Scientist: One arginine seems to dominate the surface we want to cover. It belongs to a bacterial RelE/ParE family toxin, the toxin half of a type II toxin-antitoxin system, and our binder is a nanobody. Here are both chains, numbered sequentially from the first residue shown.
Target: MSYKIIPTEYFKQQVRRLQKSYPHIRNDLKGLSKILRQNHKAGRALGRGIYKIRLKSSDIPKGKRGGYRVITYVVDEEQKIRLLTIYIKPKKTTITDDEIMRIVQKEGLI
Starting nanobody: DVQLQESGGGLVQAGGSLRLSCAASGSISSLYSIGWWRQAPGKEREFVARIDMFGNIDLADSVKGRFTISIDSAENTLALQMNRLKPEDTAVYYCFAENEGDYWGQGTQVTVSS

Here is the predicted structure of the unmutated complex.
């Protein structure tokens, strides 16, 4: 049984913001679906069920470094993968535990 | 560009059912989201139902338990099954898709008589 992928309201807001500069972001997110169907705990573990996934951006020129980072929150008991946020490197290099926790609280997940 | 065409609107008595369809010019599976909004006379357009690219369904509270949204991948159409219709459901219903931009259909009239 596959886990359900649920974007948070904050994630959707970030997609709308990024779309202004990266117009193909919604299409690029199809790659995320494939990754998570194969492995619901894909990416780098950040602890407490939180993972960071790298996702190519078709709006970044070939040969340039960068791409999207998607932060997920995996809840095995519910068989759900919550998409907490998305950002793009190199514009944002990292995300803090405090930022992640604020998103989790704002979305009512704890 | 995504072109959207609604069909299935009409006049129905309260308690009745109606099924709306929306045909899309491109593959519905390629869209970020697709759904339905409605606008009653003198009111702002309001959200009714949506399916996102991950298959999650969102319904407005006013239609939960009465309306069902679905995609027919073979026909490349979006459907809205509307049961136990009320006069308050009277509106122009618009198909709406999100992709590179936001795309609206021309709308179809649903009139529910008491």

Colleague: That arginine is the target's R26. In the starting pose, binder Y32 (CDR1) packs against it and target V15, while E98 and D102 (CDR3) form salt bridges with it. Nearby, the target mixes positive charge (K12, R16, K30) with a greasy patch (I5, P7, L29, L83), where binder F54 (CDR2) sits. These poses and binding calls come from structure prediction; nobody has measured them.

Scientist: Start with design S30E/E98D/E100R. In the binder, S30 only grazes target K30, E98 packs against R26 and pairs with its charge, and the backbone of E100 hydrogen-bonds to target Q19. How does it bind compared with the starting design?

Colleague: It is predicted to bind far more weakly, so the starting design stays the incumbent. The model finds no dependable docking, so there are no new contacts to read. Perhaps the shorter acid at 98 fills less space against R26, but three replacements moved together.

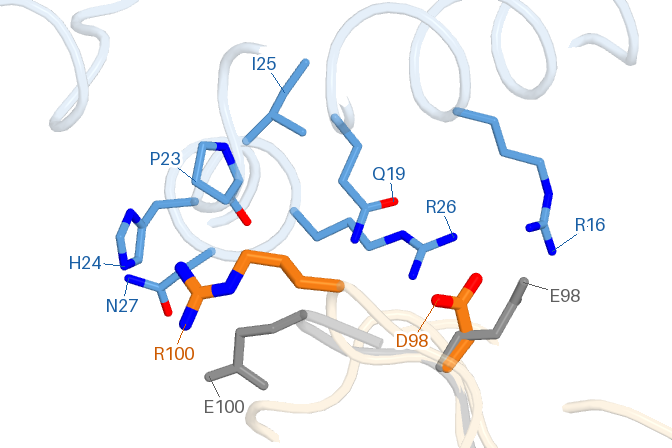
Close-up of E100R and E98D laid onto the earlier pose, with old side chains gray, new ones orange, and target residues including R16, Q19 and R26 blue. Throughout, dashed lines are the polar contacts of just the one model drawn; the text follows the consensus of the predictions, so the two can differ.

Scientist: Next, S30E/Y32F/N99D on the same incumbent. S30 and Y32 are as described, and the backbone of binder N99 hydrogen-bonds to target Q19 and R26. Which ranks higher?

Colleague: The variant, by prediction, and it becomes the incumbent. The pose shifts. F32 now packs on target K12, V15, R16 and R26; E30 packs on R26 and bonds to it through its backbone; D99 pairs with R26's charge, and its backbone bonds to R16. Binder S29 gains a hydrogen bond to K30, and E98 packs on K12 but sits near the like-charged E9. CDR2 gives up a little: M53 leaves K30 and F54 leaves S33. The added acids plausibly suit a basic surface, though no single replacement can claim the gain.

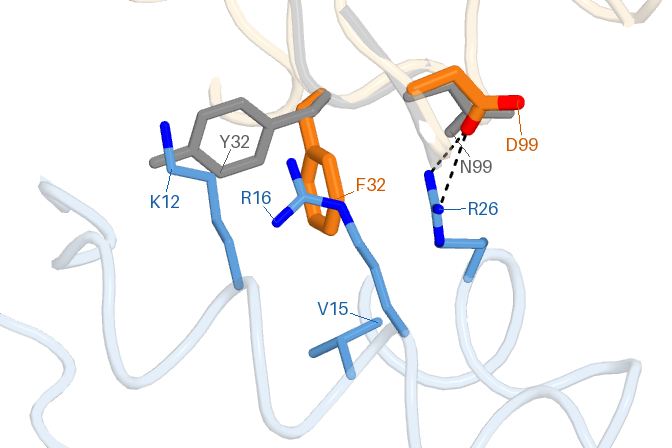
Close-up of Y32F and N99D, the old binder laid onto the new pose, with target K12, V15, R16 and R26.

Scientist: On that new incumbent, S29W/E30D/D99E. This touches the S29 bond to K30, E30's packing and backbone bond at R26, and D99's contacts with R16 and R26. How do you rate it?

Colleague: Harmful, most likely, and by a large margin; the incumbent stays. W29 merely brushes target R26. D30 keeps the backbone bond but not the packing, and E99 keeps the salt bridge but loses the backbone bond to R16. Binder D58 picks up a salt bridge with target K4, which doesn't rescue the prediction. The bulk of tryptophan at 29 may be part of the problem.

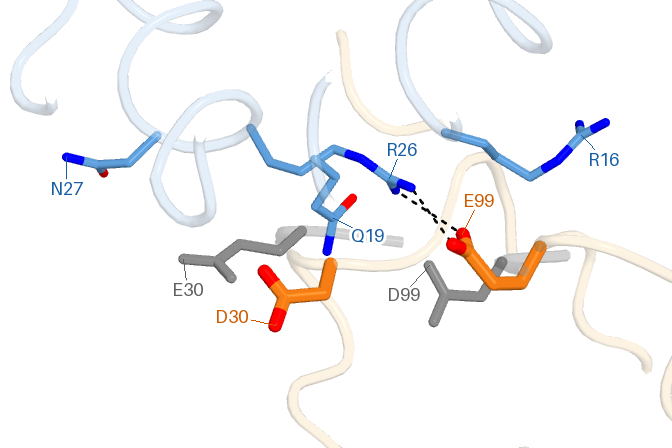
Close-up of D99E and E30D with target R16, Q19, R26 and N27.

Scientist: Now F32K/F54M/E98N. F32 packs among K12, V15, R16 and R26, F54 covers target I5, P7 and L83, and E98 pairs with K12 and R16. Does it hold?

Colleague: Computed binding is much weaker than the incumbent's, which is retained. No docking emerges with any confidence. A likely contributor is charge: K32 puts a positive group among positive target residues, while N98 removes a negative one that paired with them.

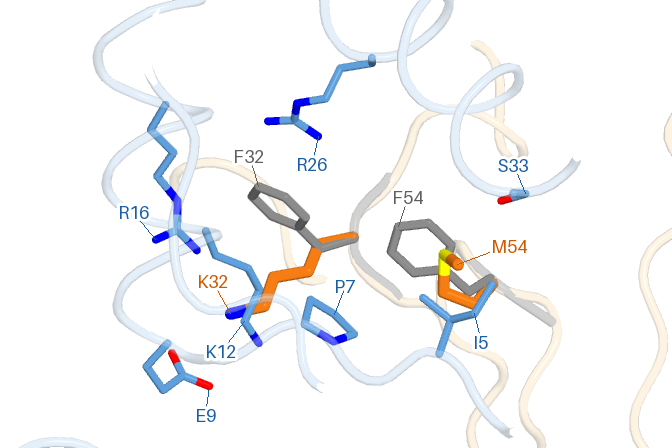
Close-up of F54M and F32K laid onto the earlier pose, with target residues including I5, P7, K12 and R26.

Scientist: Then E30S/F32L/N56I. The first two sit against R26 as before, and the side chain of binder N56 (CDR2) hydrogen-bonds to the backbone of target I5. Which is stronger?

Colleague: The incumbent, by a wide predicted margin, so it carries on. The variant's pose is too uncertain to give contacts. Isoleucine's side chain cannot make the hydrogen bond that N56 made, which may matter, but L32 also gives up an aromatic ring, and the effects can't be separated.

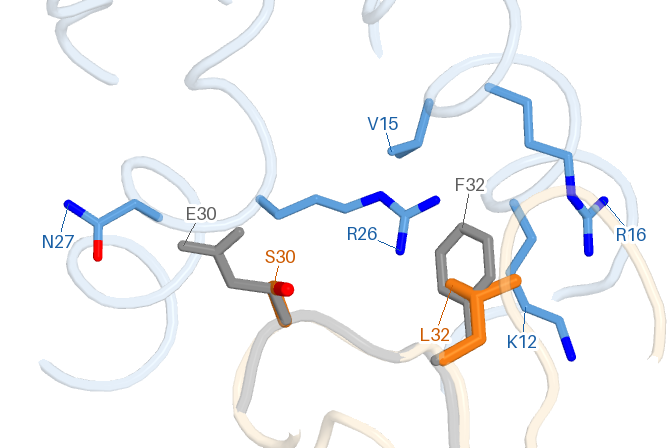
Close-up of F32L and E30S laid onto the earlier pose, with target K12, V15, R16, R26 and N27.

Scientist: What about L31G/F32E/F54Y? Binder L31 (CDR1) only skims R26; the two phenylalanines hold the contacts we've covered.

Colleague: Most likely harmful, again severely; the incumbent is unchanged. The model can't place this design reliably. An acid at 32 might look welcome among basic residues, but it is charged where F32 also packs on the apolar V15, and that may cost more than it returns.

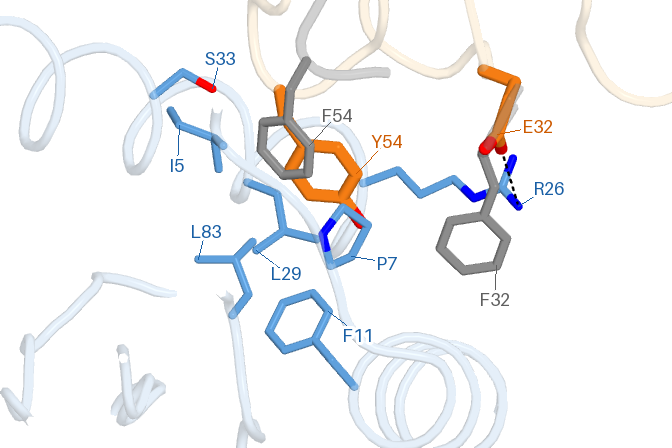
Close-up of F54Y and F32E with target residues including I5, P7, R26, L29 and L83.

Scientist: Next, M53L/N56Q/E100R. In the incumbent, M53 (CDR2) packs on target L29, N56 holds the I5 backbone, and E100 lies loosely near R16, Q19 and R26. How does binding compare?

Colleague: Tighter than the incumbent, by prediction, so this design takes over. L53 packs on target R26, L29 and K30. Q56 keeps the bond to the I5 backbone and also packs on I5, while R100 has only a loose contact with R16. Elsewhere, S29 adds a backbone bond to K30, F54 regains S33 and D58 pairs with K4, but E98 loses its salt bridge with R16. Glutamine's extra length plausibly lets it bond and pack at once, though its share of the gain isn't isolated.

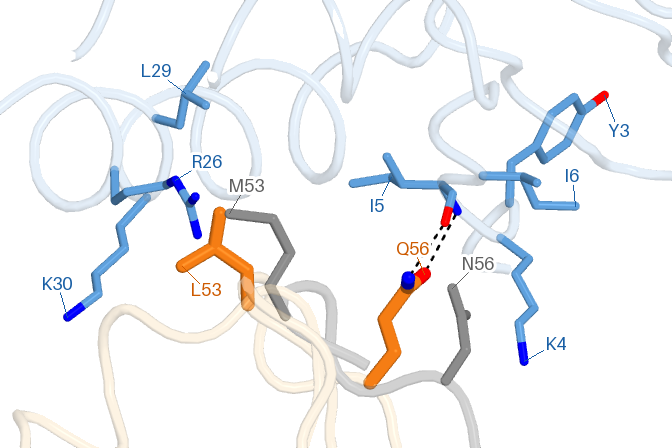
Close-up of N56Q and M53L with target residues including K4, I5, R26, L29 and K30.

Scientist: On this incumbent, S29Y/Q56F/E98W. That alters S29's two bonds to K30, Q56's hold on I5, and E98's packing and salt bridge at K12. Which ranks higher?

Colleague: The incumbent is predicted to be far stronger, and it stays. The variant yields no trustworthy pose. Phenylalanine can't replace the side-chain hydrogen bond at 56, and tryptophan can't pair with K12's charge; either loss could contribute.

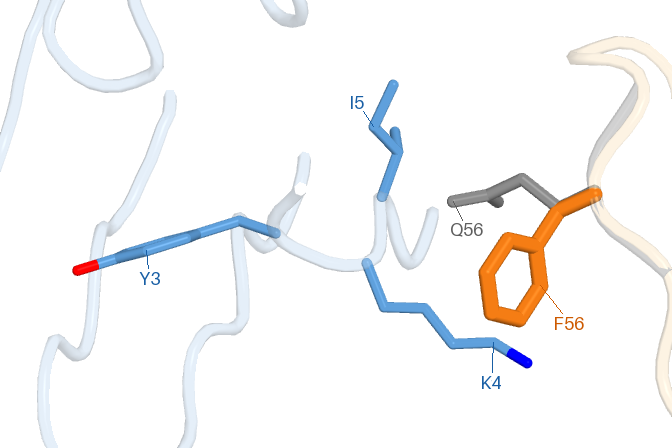
Close-up of Q56F laid onto the earlier pose, with target Y3, K4 and I5.

Scientist: S29D/L31Q/F54Y looks gentler. S29 bonds to K30, L31 skims R26, and F54 packs on I5, P7, L29, S33 and L83, with a backbone bond to R37. Your rating?

Colleague: Harmful, most likely, and strongly so; the incumbent is kept. Yet the contacts mostly survive. D29 keeps the backbone bond and gains a salt bridge with target K30, Q31 still skims R26, and Y54 retains everything F54 had. The contacts don't explain the drop. Tyrosine's polar hydroxyl near an apolar patch is one possible cost, no more than that.

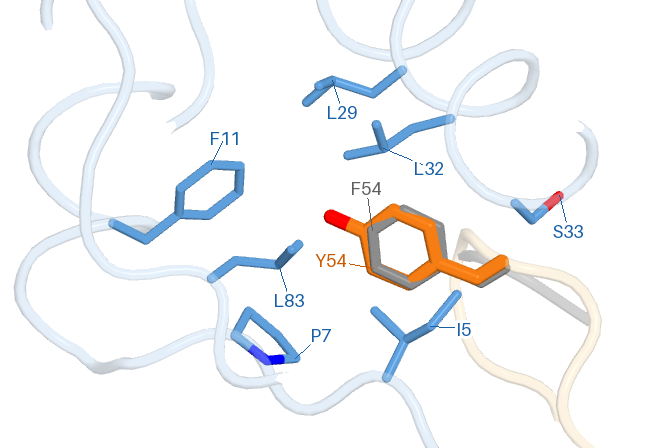
Close-up of F54Y with target residues including I5, P7, L29, S33 and L83.

Scientist: Now S29R/F32D/D99R. S29 bonds to K30, F32 packs on K12, V15 and R26, and D99 pairs with R26. How does it bind?

Colleague: Much more weakly than the incumbent, the model expects, so nothing changes hands. There is no believable docking. R99 would set a positive charge facing target R26, and R29 another near K30; repulsion is a reasonable suspicion.

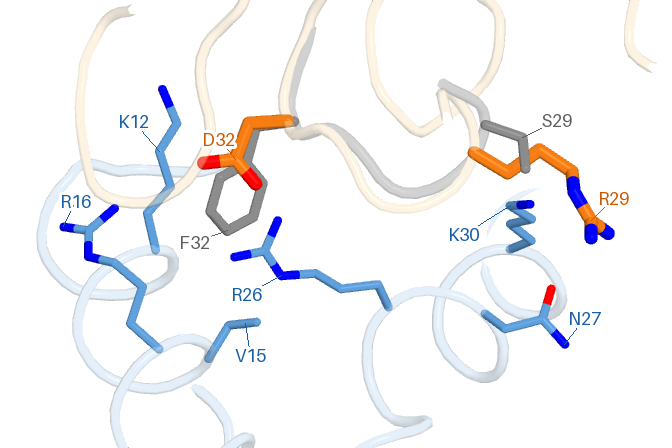
Close-up of F32D and S29R laid onto the earlier pose, with target residues including K12, V15, R26 and K30.

Scientist: And S29T/L31A/D58P? Here the old contacts are S29's bonds to K30, L31's light touch on R26, and the D58 salt bridge with K4. Which is stronger?

Colleague: Neither; they are predicted to be about equal, and the incumbent is retained. T29 keeps only the backbone bond to K30, A31 still touches R26 lightly, and P58 makes no lasting contact with the target. The backbone of R100 gains a bond to R16. The K4 salt bridge therefore looks dispensable, unless that new bond offsets its loss.

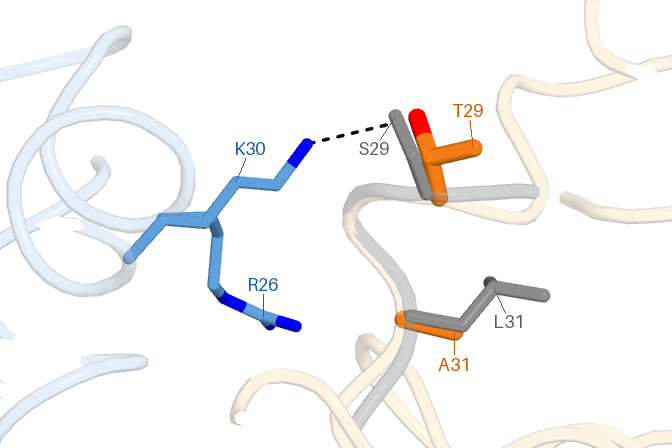
Close-up of S29T and L31A with target R26 and K30.

Scientist: Then L31I/D52I/F54L. L31 skims R26, D52 (CDR2) has slight contact with I5, and F54 fills the greasy patch.

Colleague: A harmful modification, most likely, with a large drop; the incumbent stands. The prediction offers no settled pose. Leucine at 54 is apolar but smaller than phenylalanine and has no ring, so it may cover the patch less well.

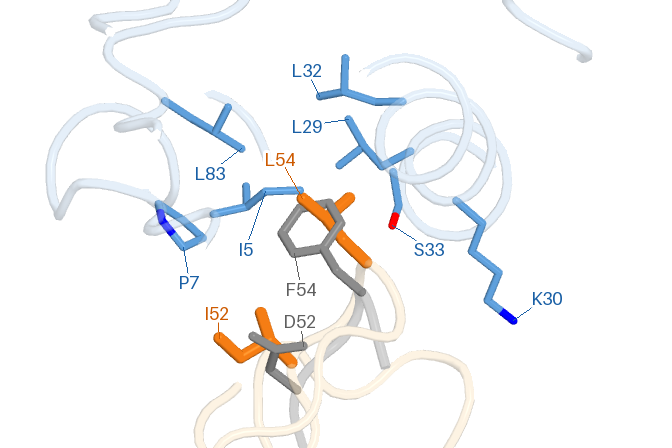
Close-up of F54L and D52I with target residues including I5, P7, L29, S33 and L83.

Scientist: How about D52Y/Q56Y/E98F? D52 lies lightly near I5, Q56 bonds to and packs on I5, and E98 packs on K12 and pairs with its charge.

Colleague: Predicted binding is far weaker than the incumbent's, so the incumbent remains. Once more, the model commits to no arrangement. F98 has no charge to offer K12, a plausible part of the loss, while two new tyrosines add bulk around I5.

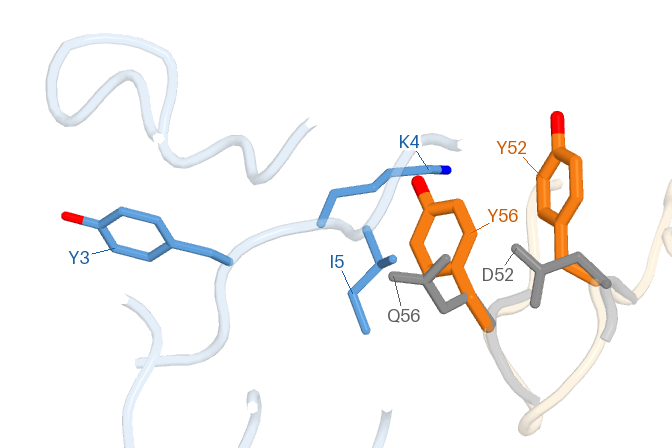
Close-up of Q56Y and D52Y laid onto the earlier pose, with target Y3, K4 and I5.

Scientist: L31G/E98T/R100K next. L31 and R100 make only light contacts, with R26 and R16 respectively, and E98 works on K12. Which ranks higher?

Colleague: The incumbent, and the predicted gap is large, so it stays. G31 and K100 touch the target as lightly as before, but T98 has no stable contact with it, and S29 loses one of its hydrogen bonds to K30. Losing the acid at 98 is the most visible change and a fair suspect, though not an isolated one.

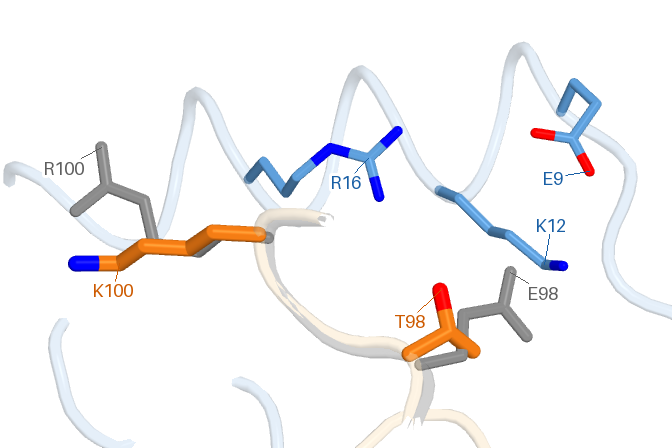
Close-up of E98T and R100K with target E9, K12 and R16.

Scientist: S29F/F32Y/Q56A puts the starting tyrosine back at 32. S29 bonds to K30, F32 packs on K12, V15 and R26, and Q56 holds I5. Your rating?

Colleague: Harmful, most likely, and heavily; the incumbent continues. No pose comes through clearly. Alanine is too short and apolar to keep Q56's hydrogen bond, which may contribute. Y32 was part of the starting design's modelled interface, so it needn't be the culprit.

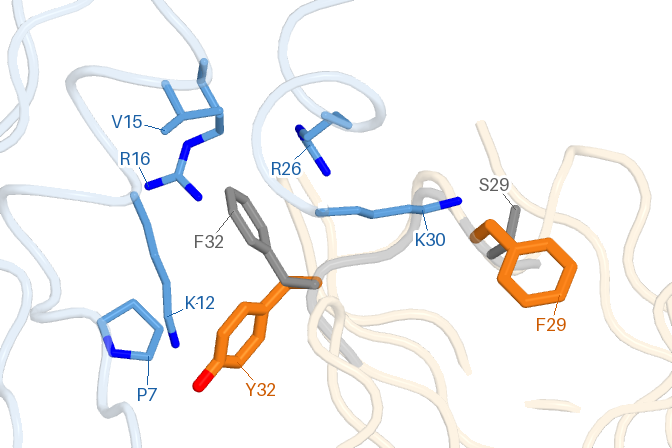
Close-up of F32Y and S29F laid onto the earlier pose, with target residues including K12, V15, R26 and K30.

Scientist: Now L53F/F54I/E98D. L53 packs on R26, L29 and K30, F54 fills the patch, and E98 packs on and pairs with K12. How does it compare?

Colleague: It is expected to bind far more weakly, and the incumbent holds. This time the contacts show a rearrangement. F53 packs on target P7, F11, L29 and L83, leaving R26 and K30. I54 keeps only I5 and S33, with its backbone bond now to S33. D98 keeps the salt bridge with K12 but not the packing. S29 loses both bonds to K30, and binder R50 ends up near the like-charged K4. The smaller I54 probably covers less of the patch, even with F53 moving in.

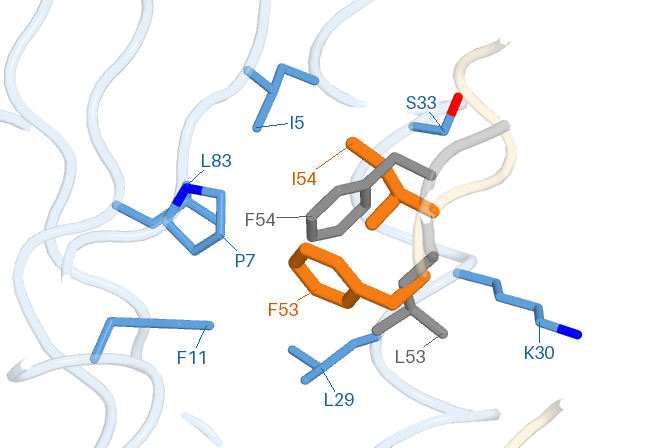
Close-up of F54I and L53F with target residues including I5, P7, F11, L29 and L83.

Scientist: And E30H/Q56M/D99F? E30 packs on R26 with a backbone bond, Q56 holds I5, and D99 pairs with R26. Which is stronger?

Colleague: The incumbent, by a large predicted margin, so it is kept. The variant has no pose worth interpreting. F99 drops the negative charge facing R26, and methionine can't make Q56's side-chain hydrogen bond; both are plausible losses.

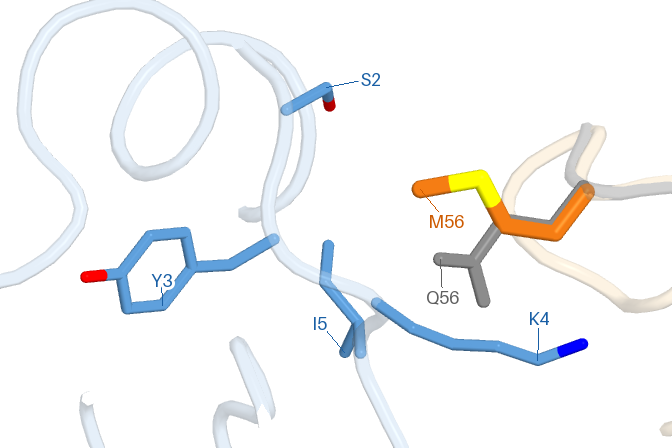
Close-up of Q56M laid onto the earlier pose, with target S2, Y3, K4 and I5.

Scientist: So where does that leave us?

Colleague: The best design is the one that came from M53L/N56Q/E100R. Relative to the start it carries S30E/Y32F/M53L/N56Q/N99D/E100R, and it is predicted to bind far more strongly.
Final nanobody: DVQLQESGGGLVQAGGSLRLSCAASGSISELFSIGWWRQAPGKEREFVARIDLFGQIDLADSVKGRFTISIDSAENTLALQMNRLKPEDTAVYYCFAEDRGDYWGQGTQVTVSS

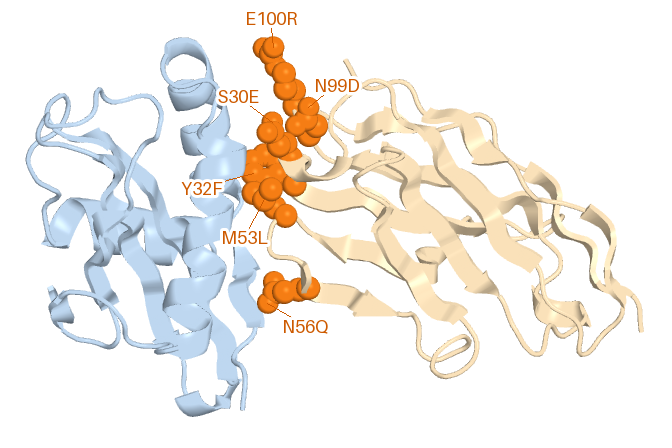
The whole final complex, target pale blue and binder pale orange, with the side chains that differ from the start as orange spheres.

Scientist: What does this target want from a binder?

Colleague: The predictions favor acids facing its basic helices. At binder position 98, glutamate serves K12 despite sitting near E9; every design replacing it fell, even with aspartate. At 99, aspartate pairs with R26, and designs with glutamate, arginine or phenylalanine there did worse. Glutamate at 30 packs on R26.

Aromatic, apolar side chains are favored at 32, against K12, V15 and R26, and at 54, over I5, P7, L29 and L83. Phenylalanine is the best found at both. Leucine at 53 suits L29 and its neighbors. At 56, the favored side chain is a polar one that can reach the I5 backbone, with glutamine ahead of asparagine in the one design that compared them.

Scientist: And what should we avoid?

Colleague: Positive charge facing R26, apolar replacements at 56, and bulky residues at 29, where serine sits well and threonine seems tolerated. Positions 31, 58 and 100 look more forgiving: alanine at 31 and proline at 58 came through in a design that held level, and arginine at 100 is in the best one. Since replacements always came in threes, these remain leanings about positions, not proof for any single residue.